Student: The target is a DUF3800 domain-containing protein from Microbacteriaceae: MAPIEFSLHAWGDESMRTVNVVEPVYLLGAVVADPTACEEYRDQLQALPRSERKLHWRNLDRRHRNTVINTITAFDVHHVIVVGTPLDPRKQERARALCLERLTWELSELGVTQLVLEARPESLMKKDRQHIDALRGRGALPATLRVDHGLPSEEPMLWIADQALGALGESLAGDNAWFEQLAASVNVIRIDV

The starting design is a 63-residue minibinder: MNLTDNERSKYSFLLKQAISNFDKIIEYLEENDGIDGKIKKELIEMVEFMKKETEELLEEVES

The predicted pose of the binder on its target:
């Protein structure tokens, strides 16, 4: 008899938009799902046509964006996106730290027990780990939420976060065609950075 | 019910997760040969009732 699983997992990504927007923004978002349902989602994502070992929003034309967003909207997932504004491009790591603090709090409130962020260069991942350790040390992050890094070439759930941020980014630039399809499943949280 | 867009998306998701968890409990009970059959039936009926109540709330949240 298989054990019952009630925890939620999350997969996260970041994006920035400093051109063609009212204010520069830092975006840090995650898709939240029941991990026991995710292998089906991974299979569907891996069946989508792509030229790389991953889906990346900016590499897709409009037709492929339509297909990917339509696929994702059928999943039983939730999106949490923290929008940090106004972004100072010289202080990106500060903006990230503030967005990550809010994102991890929101995820812990949902009962998420693992967040996997898209991997970055090792020195920046070290900064992420140091920040998470500091949040735990002052009681701002519960011990029940683990934060790890993962490669999008190995974890298709990370592609969902990338696509949701891409859709929101297009909406901020005036094209709401994709984000409006996701909006009923998205919690958008705005903070000052 | 008058929810903000963020509240509706969050509560809709949590209610859907609760419904899915009730289904997991029902499946567990159905597959467990070690439970007395009368007790098993009563537990499943209780969980099905809670699932139905949650589905009704989900409809209200999403309306």
């Amino acid at each position: 008899m298989a054990p019952i699983e009630f925890s939620l997992h999350a997969w996260g990504d970041e994006s920035m938009r400093t051109v063609n927007v009212v204010e520069p923004v830092y975006l840090l978002g995650a898709v939240v799902a029941d991990p026991t349902a995710c292998e089906e989602y991974r299979d569907q994502l891996q069946a989508l046509p792509r030229s790389e070992r991953k889906l990346h929003w900016r590499n897709l034309d409009r037709r492929h964006r339509n297909t990917v967003i339509n696929t994702i909207t059928a999943f039983d997932v939730h999106h949490v996106i923290v929008v940090g504004t106004p972004l100072d491009p010289r202080k990106q790591e500060r903006a990230r730290a503030l967005c990550l603090e809010r994102l991890t709090w929101e995820l812990s409130e949902l009962g998420v027990t693992q967040l996997v962020l898209e991997a970055r260069p090792e020195s920046l991942m070290k900064k992420d780990r140091q920040h998470i350790d500091a949040l735990r040390g002052r009681g701002a992050l519960p011990a029940t939420l683990r934060v790890d890094h993962g490669l999008p070439s190995e974890e298709p759930m990370l592609w969902i976060a990338d696509q949701a941020l891409g859709a929101l980014g297009e909406s901020l630039a005036g094209d709401n065609a994709w984000f409006e399809q996701l909006a009923a499943s998205v919690n958008v949280i705005r903070i000052d950075v | 019910m008058n929810l903000t867009d963020n509240e509706r998306s969050k509560y809709s998701f949590l209610l859907k997760q609760a419904i899915s968890n009730f289904d997991k409990i029902i499946e567990y009970l159905e597959e467990n040969d070690g439970i007395d059959g009368k007790i098993k039936k009563e537990l499943i009926e209780m969980v099905e009732f809670m699932k139905k109540e949650t589905e009704e709330l989900l409809e209200e949240v999403e309306s």

How does it sit?

Tutor: Its first helix lies across target strands carrying Leu8, Val32 and His78, reaching from the target's Asn187 at one end to its N-terminal loop at the other. All the structures and binding outcomes we discuss are computed, not measured.

Student: The first step is F13Q. The binder's Phe13 rests against target Leu8, Val32, Val77 and His78. Will the target be bound less tightly afterward?

Tutor: Yes, far less tightly, by prediction. No reliable bound arrangement emerges, probably because polar glutamine cannot replace the ring in that largely hydrophobic patch. Phe13 stays.

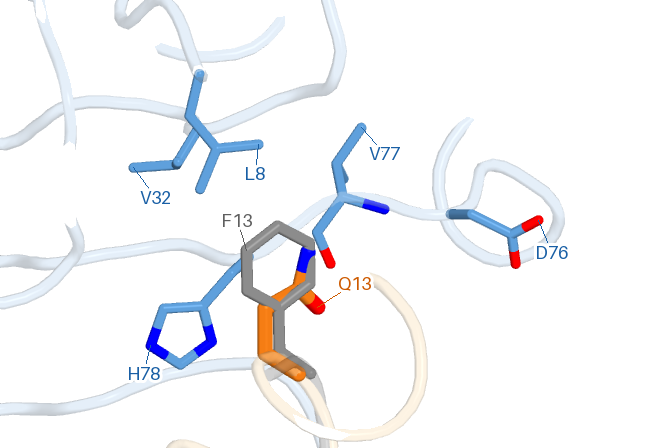
F13Q overlaid on the earlier pose, with the old side chain gray, the new one orange, and target Leu8, Val32, Val77 and His78 blue. Throughout, dashed lines are the polar contacts of just the one model drawn; only those that persist from model to model count as bonds in the text.

Student: Binder Lys16 has no steady partner. Is K16R favourable or unfavourable for binding?

Tutor: Favourable in the model, and it becomes the working design. Arg16 forms a salt bridge with target Asp76, which also gains a hydrogen bond from binder Gln17. Arginine's broad charged tip may reach the carboxylate more easily.

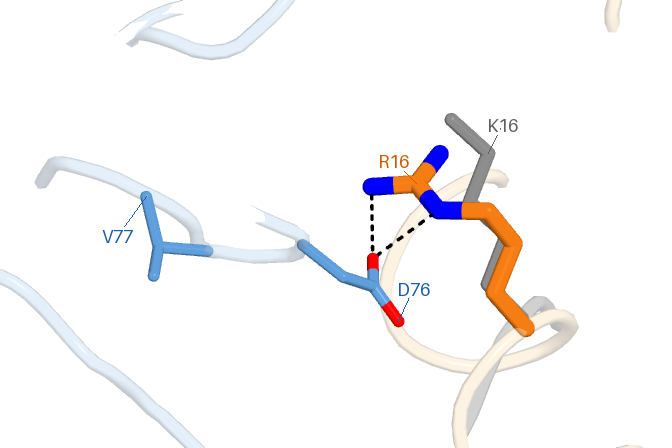
K16R beside target Asp76 and Val77.

Student: Binder Ser9 hydrogen-bonds to the target's His78 and backbone at Ala184 through Val186, Phe13 occupies its patch, and Leu14 touches target Leu110. With S9A/F13L/L14T, does the binder become less sticky?

Tutor: Yes, it is predicted to be far less sticky, so the mutations are dropped. It has no dependable placement. Smaller side chains at 13 and 14 may weaken hydrophobic packing, but no mutation can be singled out.

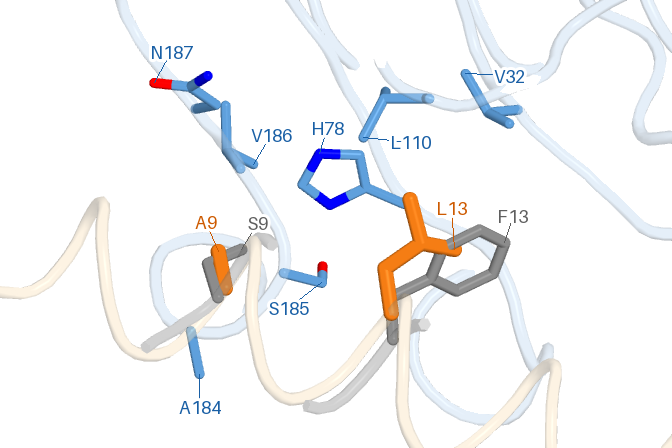
F13L and S9A with target Val32, His78 and Ser185.

Student: Binder Asn6 hydrogen-bonds to target Asn187 and the Val188 backbone. Will N6D loosen binding?

Tutor: No, computed binding is about equally tight, and the working design stands. Asp6 loses the Val188 bond but lies against Asn187 and bonds to it through backbone, which may compensate.

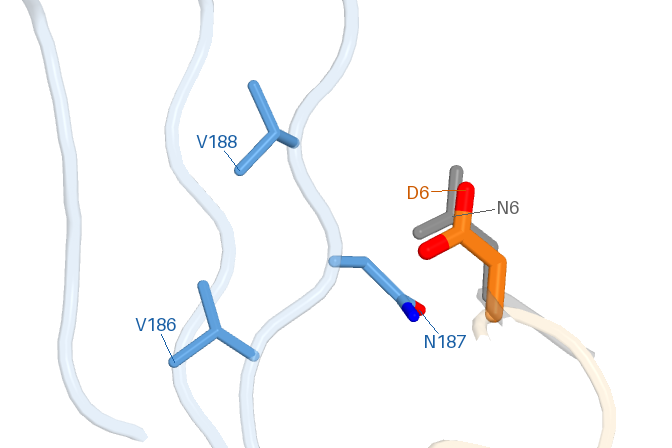
N6D near target Val186, Asn187 and Val188.

Student: N6D/S9A/E27K changes those hydrogen-bonding binder residues, Asn6 and Ser9, plus Glu27, which lacks a steady contact. Favourable or unfavourable?

Tutor: Favourable, by prediction, and all three enter the working design. Asp6 keeps to target Asn187, Ala9 touches target Ser185 without serine's hydrogen bonds, and Lys27 finds no partner. The contacts don't explain the gain.

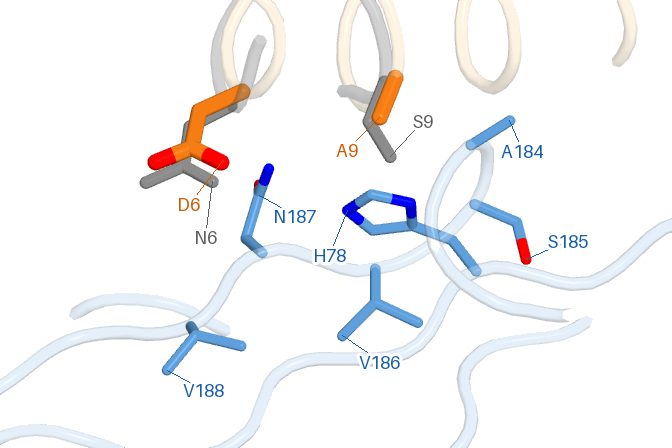
S9A and N6D with target His78, Ser185 and Asn187.

Student: Binder Arg16 and Gln17 both engage target Asp76, while Glu31 grazes target Met1. Is the R16Q/Q17N/E31R variant less sticky?

Tutor: Yes, far less in the model, so it is set aside. Gln16 has no stable contact, Asn17 meets target Leu8, Arg31 leans on Met1, and binder Asp6 loses its hydrogen bond. Giving up both links to Asp76 is a plausible cause, though not an isolated one.

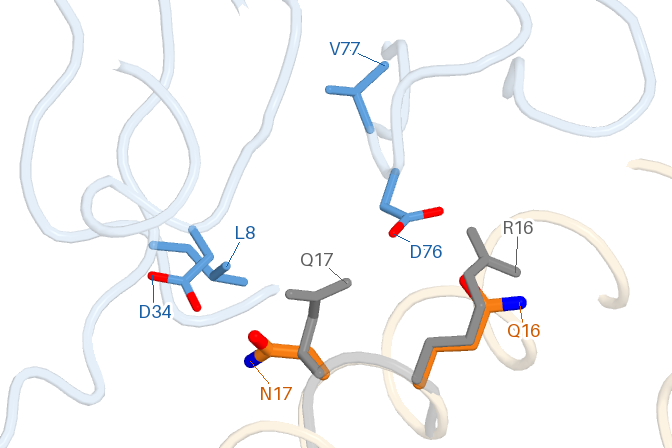
Q17N and R16Q near target Leu8 and Asp76.

Student: Next is K10W/K24I/N32D. Binder Lys10 touches target Leu110, and binder Asn32 touches target Met1. Binder Lys24 lies along the target's Ile4 and Phe6, pairs with its Asp34, and hydrogen-bonds to its Thr36 and Glu5 backbone. Will binding be less tight?

Tutor: Yes, it is expected to be much weaker, and none is kept. The model cannot place this variant with confidence. Isoleucine cannot make lysine's polar links, although the other mutations may also contribute.

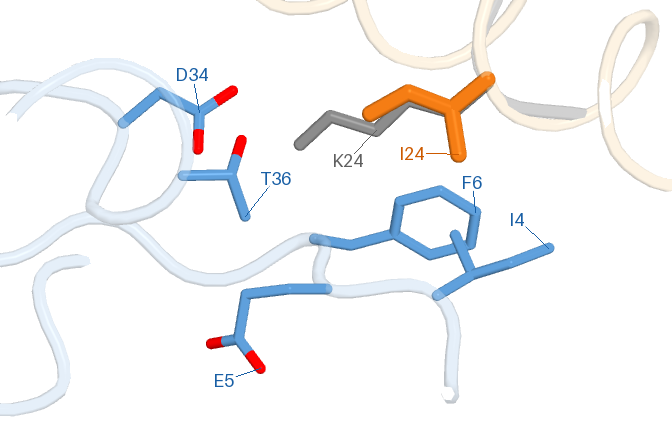
K24I overlaid on the earlier pose, near target Glu5, Asp34 and Thr36.

Student: K10R/F13Y/Y28E changes binder Lys10 by target Leu110, Phe13 in its patch, and Tyr28 against target Met1 and Ile4. Is that favourable or unfavourable?

Tutor: Strongly unfavourable, as computed, so the working design is unchanged. No convincing complex forms. Tyrosine's hydroxyl might fit poorly at 13, but that is only an inference from a triple mutant.

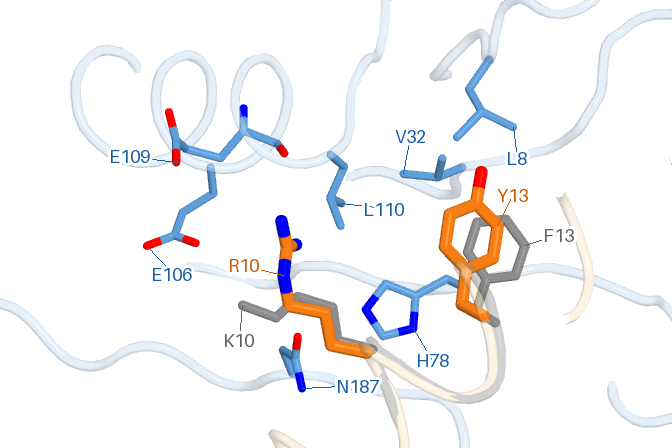
F13Y and K10R overlaid on the earlier pose, with target Leu8, Val32, His78 and Leu110.

Student: Binder Asp6 sits against target Asn187. Does reverting it with D6N make the binder less sticky?

Tutor: No, about equally sticky by prediction, so Asp6 stays. Asparagine regains the bond to target Val188's backbone without evident benefit. That suggests the earlier gain owes more to S9A, E27K or both.

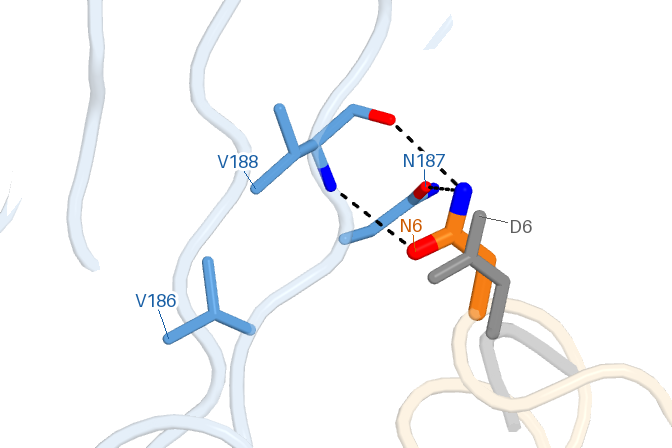
D6N beside target Asn187 and Val188.

Student: Binder Asp5 makes no lasting contact. Will the target be held less tightly after D5K?

Tutor: No, about as tightly in the model, and Asp5 remains. Lysine also has no partner, which probably explains why reversing the charge matters little.

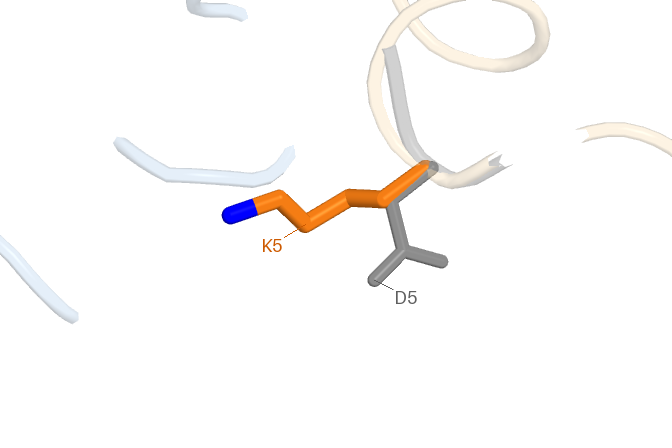
D5K, with no target residue close enough to draw.

Student: F13R replaces the binder's ring against target Leu8, Val32, Val77 and His78. Favourable or unfavourable?

Tutor: Very unfavourable, by prediction, so Phe13 is retained. There is no trustworthy pose, and burying a charge among those residues is probably costly.

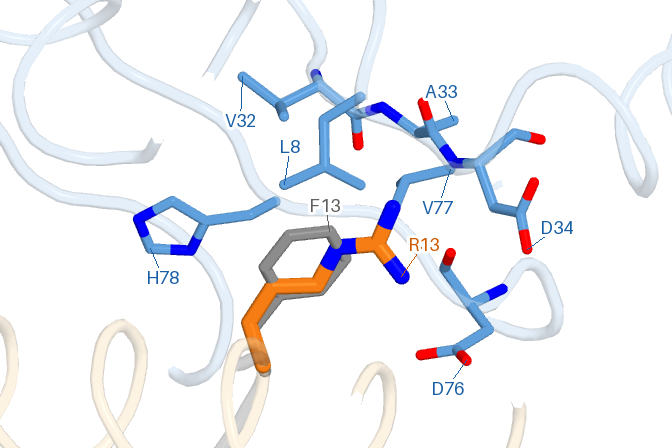
F13R overlaid on the earlier pose, with target Leu8, Val32, Val77 and His78.

Student: Binder Tyr28 covers target Met1 and Ile4. With Y28M, is the binder less sticky?

Tutor: No, modelled stickiness is similar, and Tyr28 stays. Methionine keeps only the Ile4 contact, so the ring seems dispensable here.

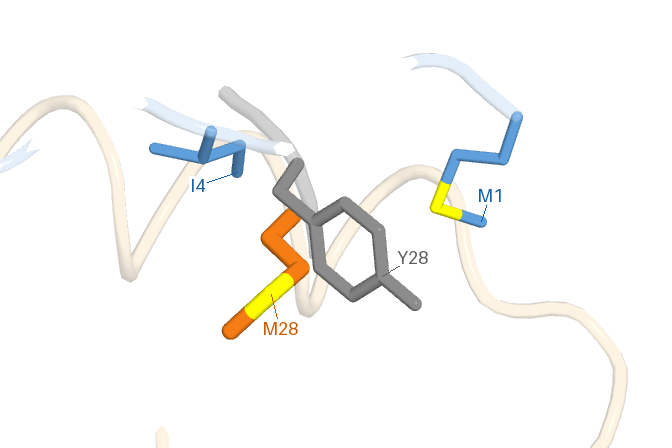
Y28M near target Met1 and Ile4.

Student: Binder Asp6 has its backbone hydrogen bond with target Asn187. Will D6E weaken binding?

Tutor: No, predicted binding is about the same, and Asp6 is kept. Glutamate touches Asn187 without that bond, suggesting the bond adds little.

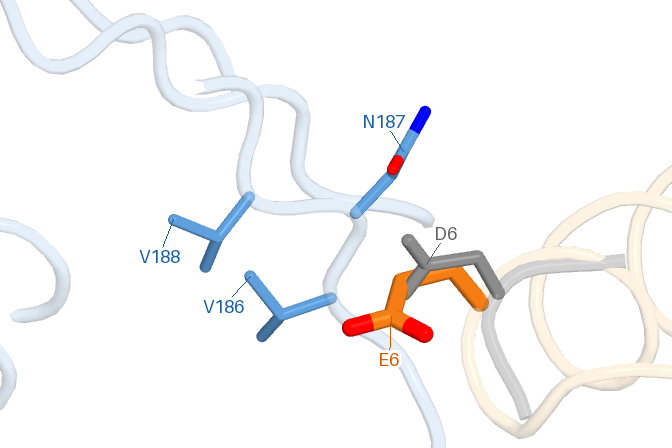
D6E with target Val186, Asn187 and Val188.

Student: Binder Lys24 has polar links to target Glu5, Asp34 and Thr36. Is K24A favourable or unfavourable?

Tutor: Unfavourable in the model, so Lys24 stays. Alanine touches only target Phe6, and binder Asp6 loses its hydrogen bond too. Lysine's reach and charge probably both help.

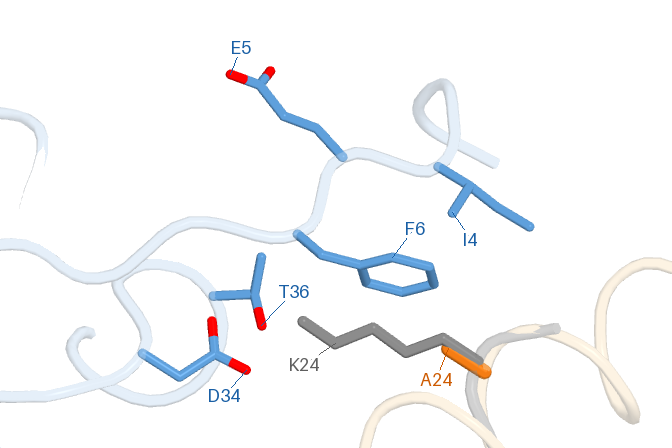
K24A among target Ile4, Glu5, Phe6, Asp34 and Thr36.

Student: Asn32, in a binder loop, rests on target Met1. Does N32V make the binder less sticky?

Tutor: No, it is expected to be about equally sticky, and Asn32 remains. Valine only brushes Met1, so this peripheral contact appears unimportant.

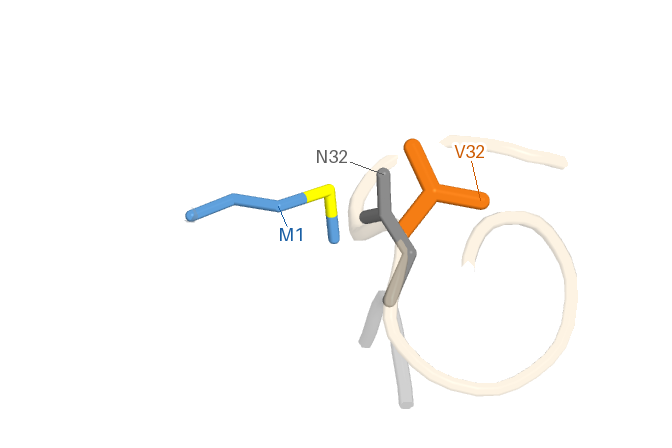
N32V beside target Met1.

Student: Binder Ser20 just reaches target Asp34. Will the target be bound less tightly after S20R?

Tutor: No, more tightly by prediction, and it joins the working design. Arg20 lies against Asp34 and forms a salt bridge with target Asp76, while binder Lys24 shifts its packing from target Phe6 to Thr36. A long, positive side chain seems to suit these acidic neighbours.

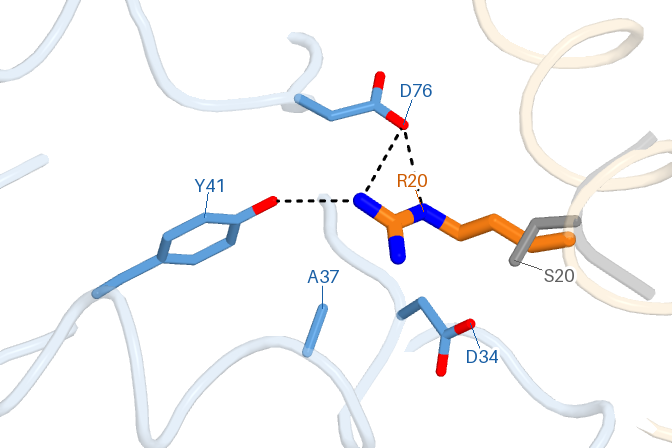
S20R with target Asp34, Ala37, Tyr41 and Asp76.

Student: Binder Asp6 meets target Asn187, Ala9 meets target Ser185, and Gln17 touches target Leu8 while bonding to Asp76. Is D6N/A9I/Q17F favourable or unfavourable?

Tutor: Unfavourable, as computed, so it is not adopted. Asn6 now touches target Leu110, Ile9 meets target His78 and Leu110, and Phe17 contacts target Ile4, Glu5, Phe6 and Asp34. Binder Arg20 loses both partners. The bulkier side chains may displace the helix, though their effects cannot be separated.

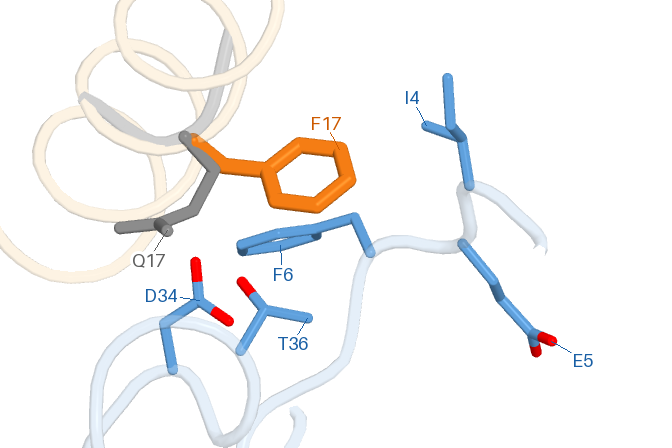
Q17F with the old binder overlaid on the new pose, near target Ile4, Glu5, Phe6 and Asp34.

Student: Which design is best overall?

Tutor: The one carrying N6D/S9A/K16R/S20R/E27K, predicted to bind far better than the start, with a confidently modelled interface: MNLTDDERAKYSFLLRQAIRNFDKIIKYLEENDGIDGKIKKELIEMVEFMKKETEELLEEVES

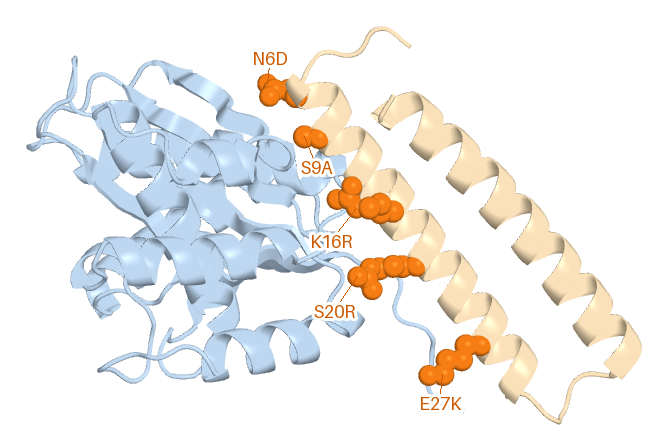
The final complex, with the target pale blue, the binder pale orange, and side chains differing from the start as orange spheres.

Student: What does this target want from a binder?

Tutor: The predictions favour a helix with phenylalanine at 13 against target Leu8, Val32, Val77 and His78. They also favour long, positive side chains facing target Asp76 and Asp34: binder Arg16, Arg20 and Lys24, with Gln17 adding a hydrogen bond. Binder Ala9 and Lys27 belong to a beneficial combination, but their separate worth is unknown.

Binder positions 5, 6, 28 and 32 tolerate the single mutations tried. The predictions argue against polar or charged replacements at 13 and against trimming Lys24 to alanine. Less certainly, they discourage giving up the links to Asp76 or adding bulk at 9 and 17 together.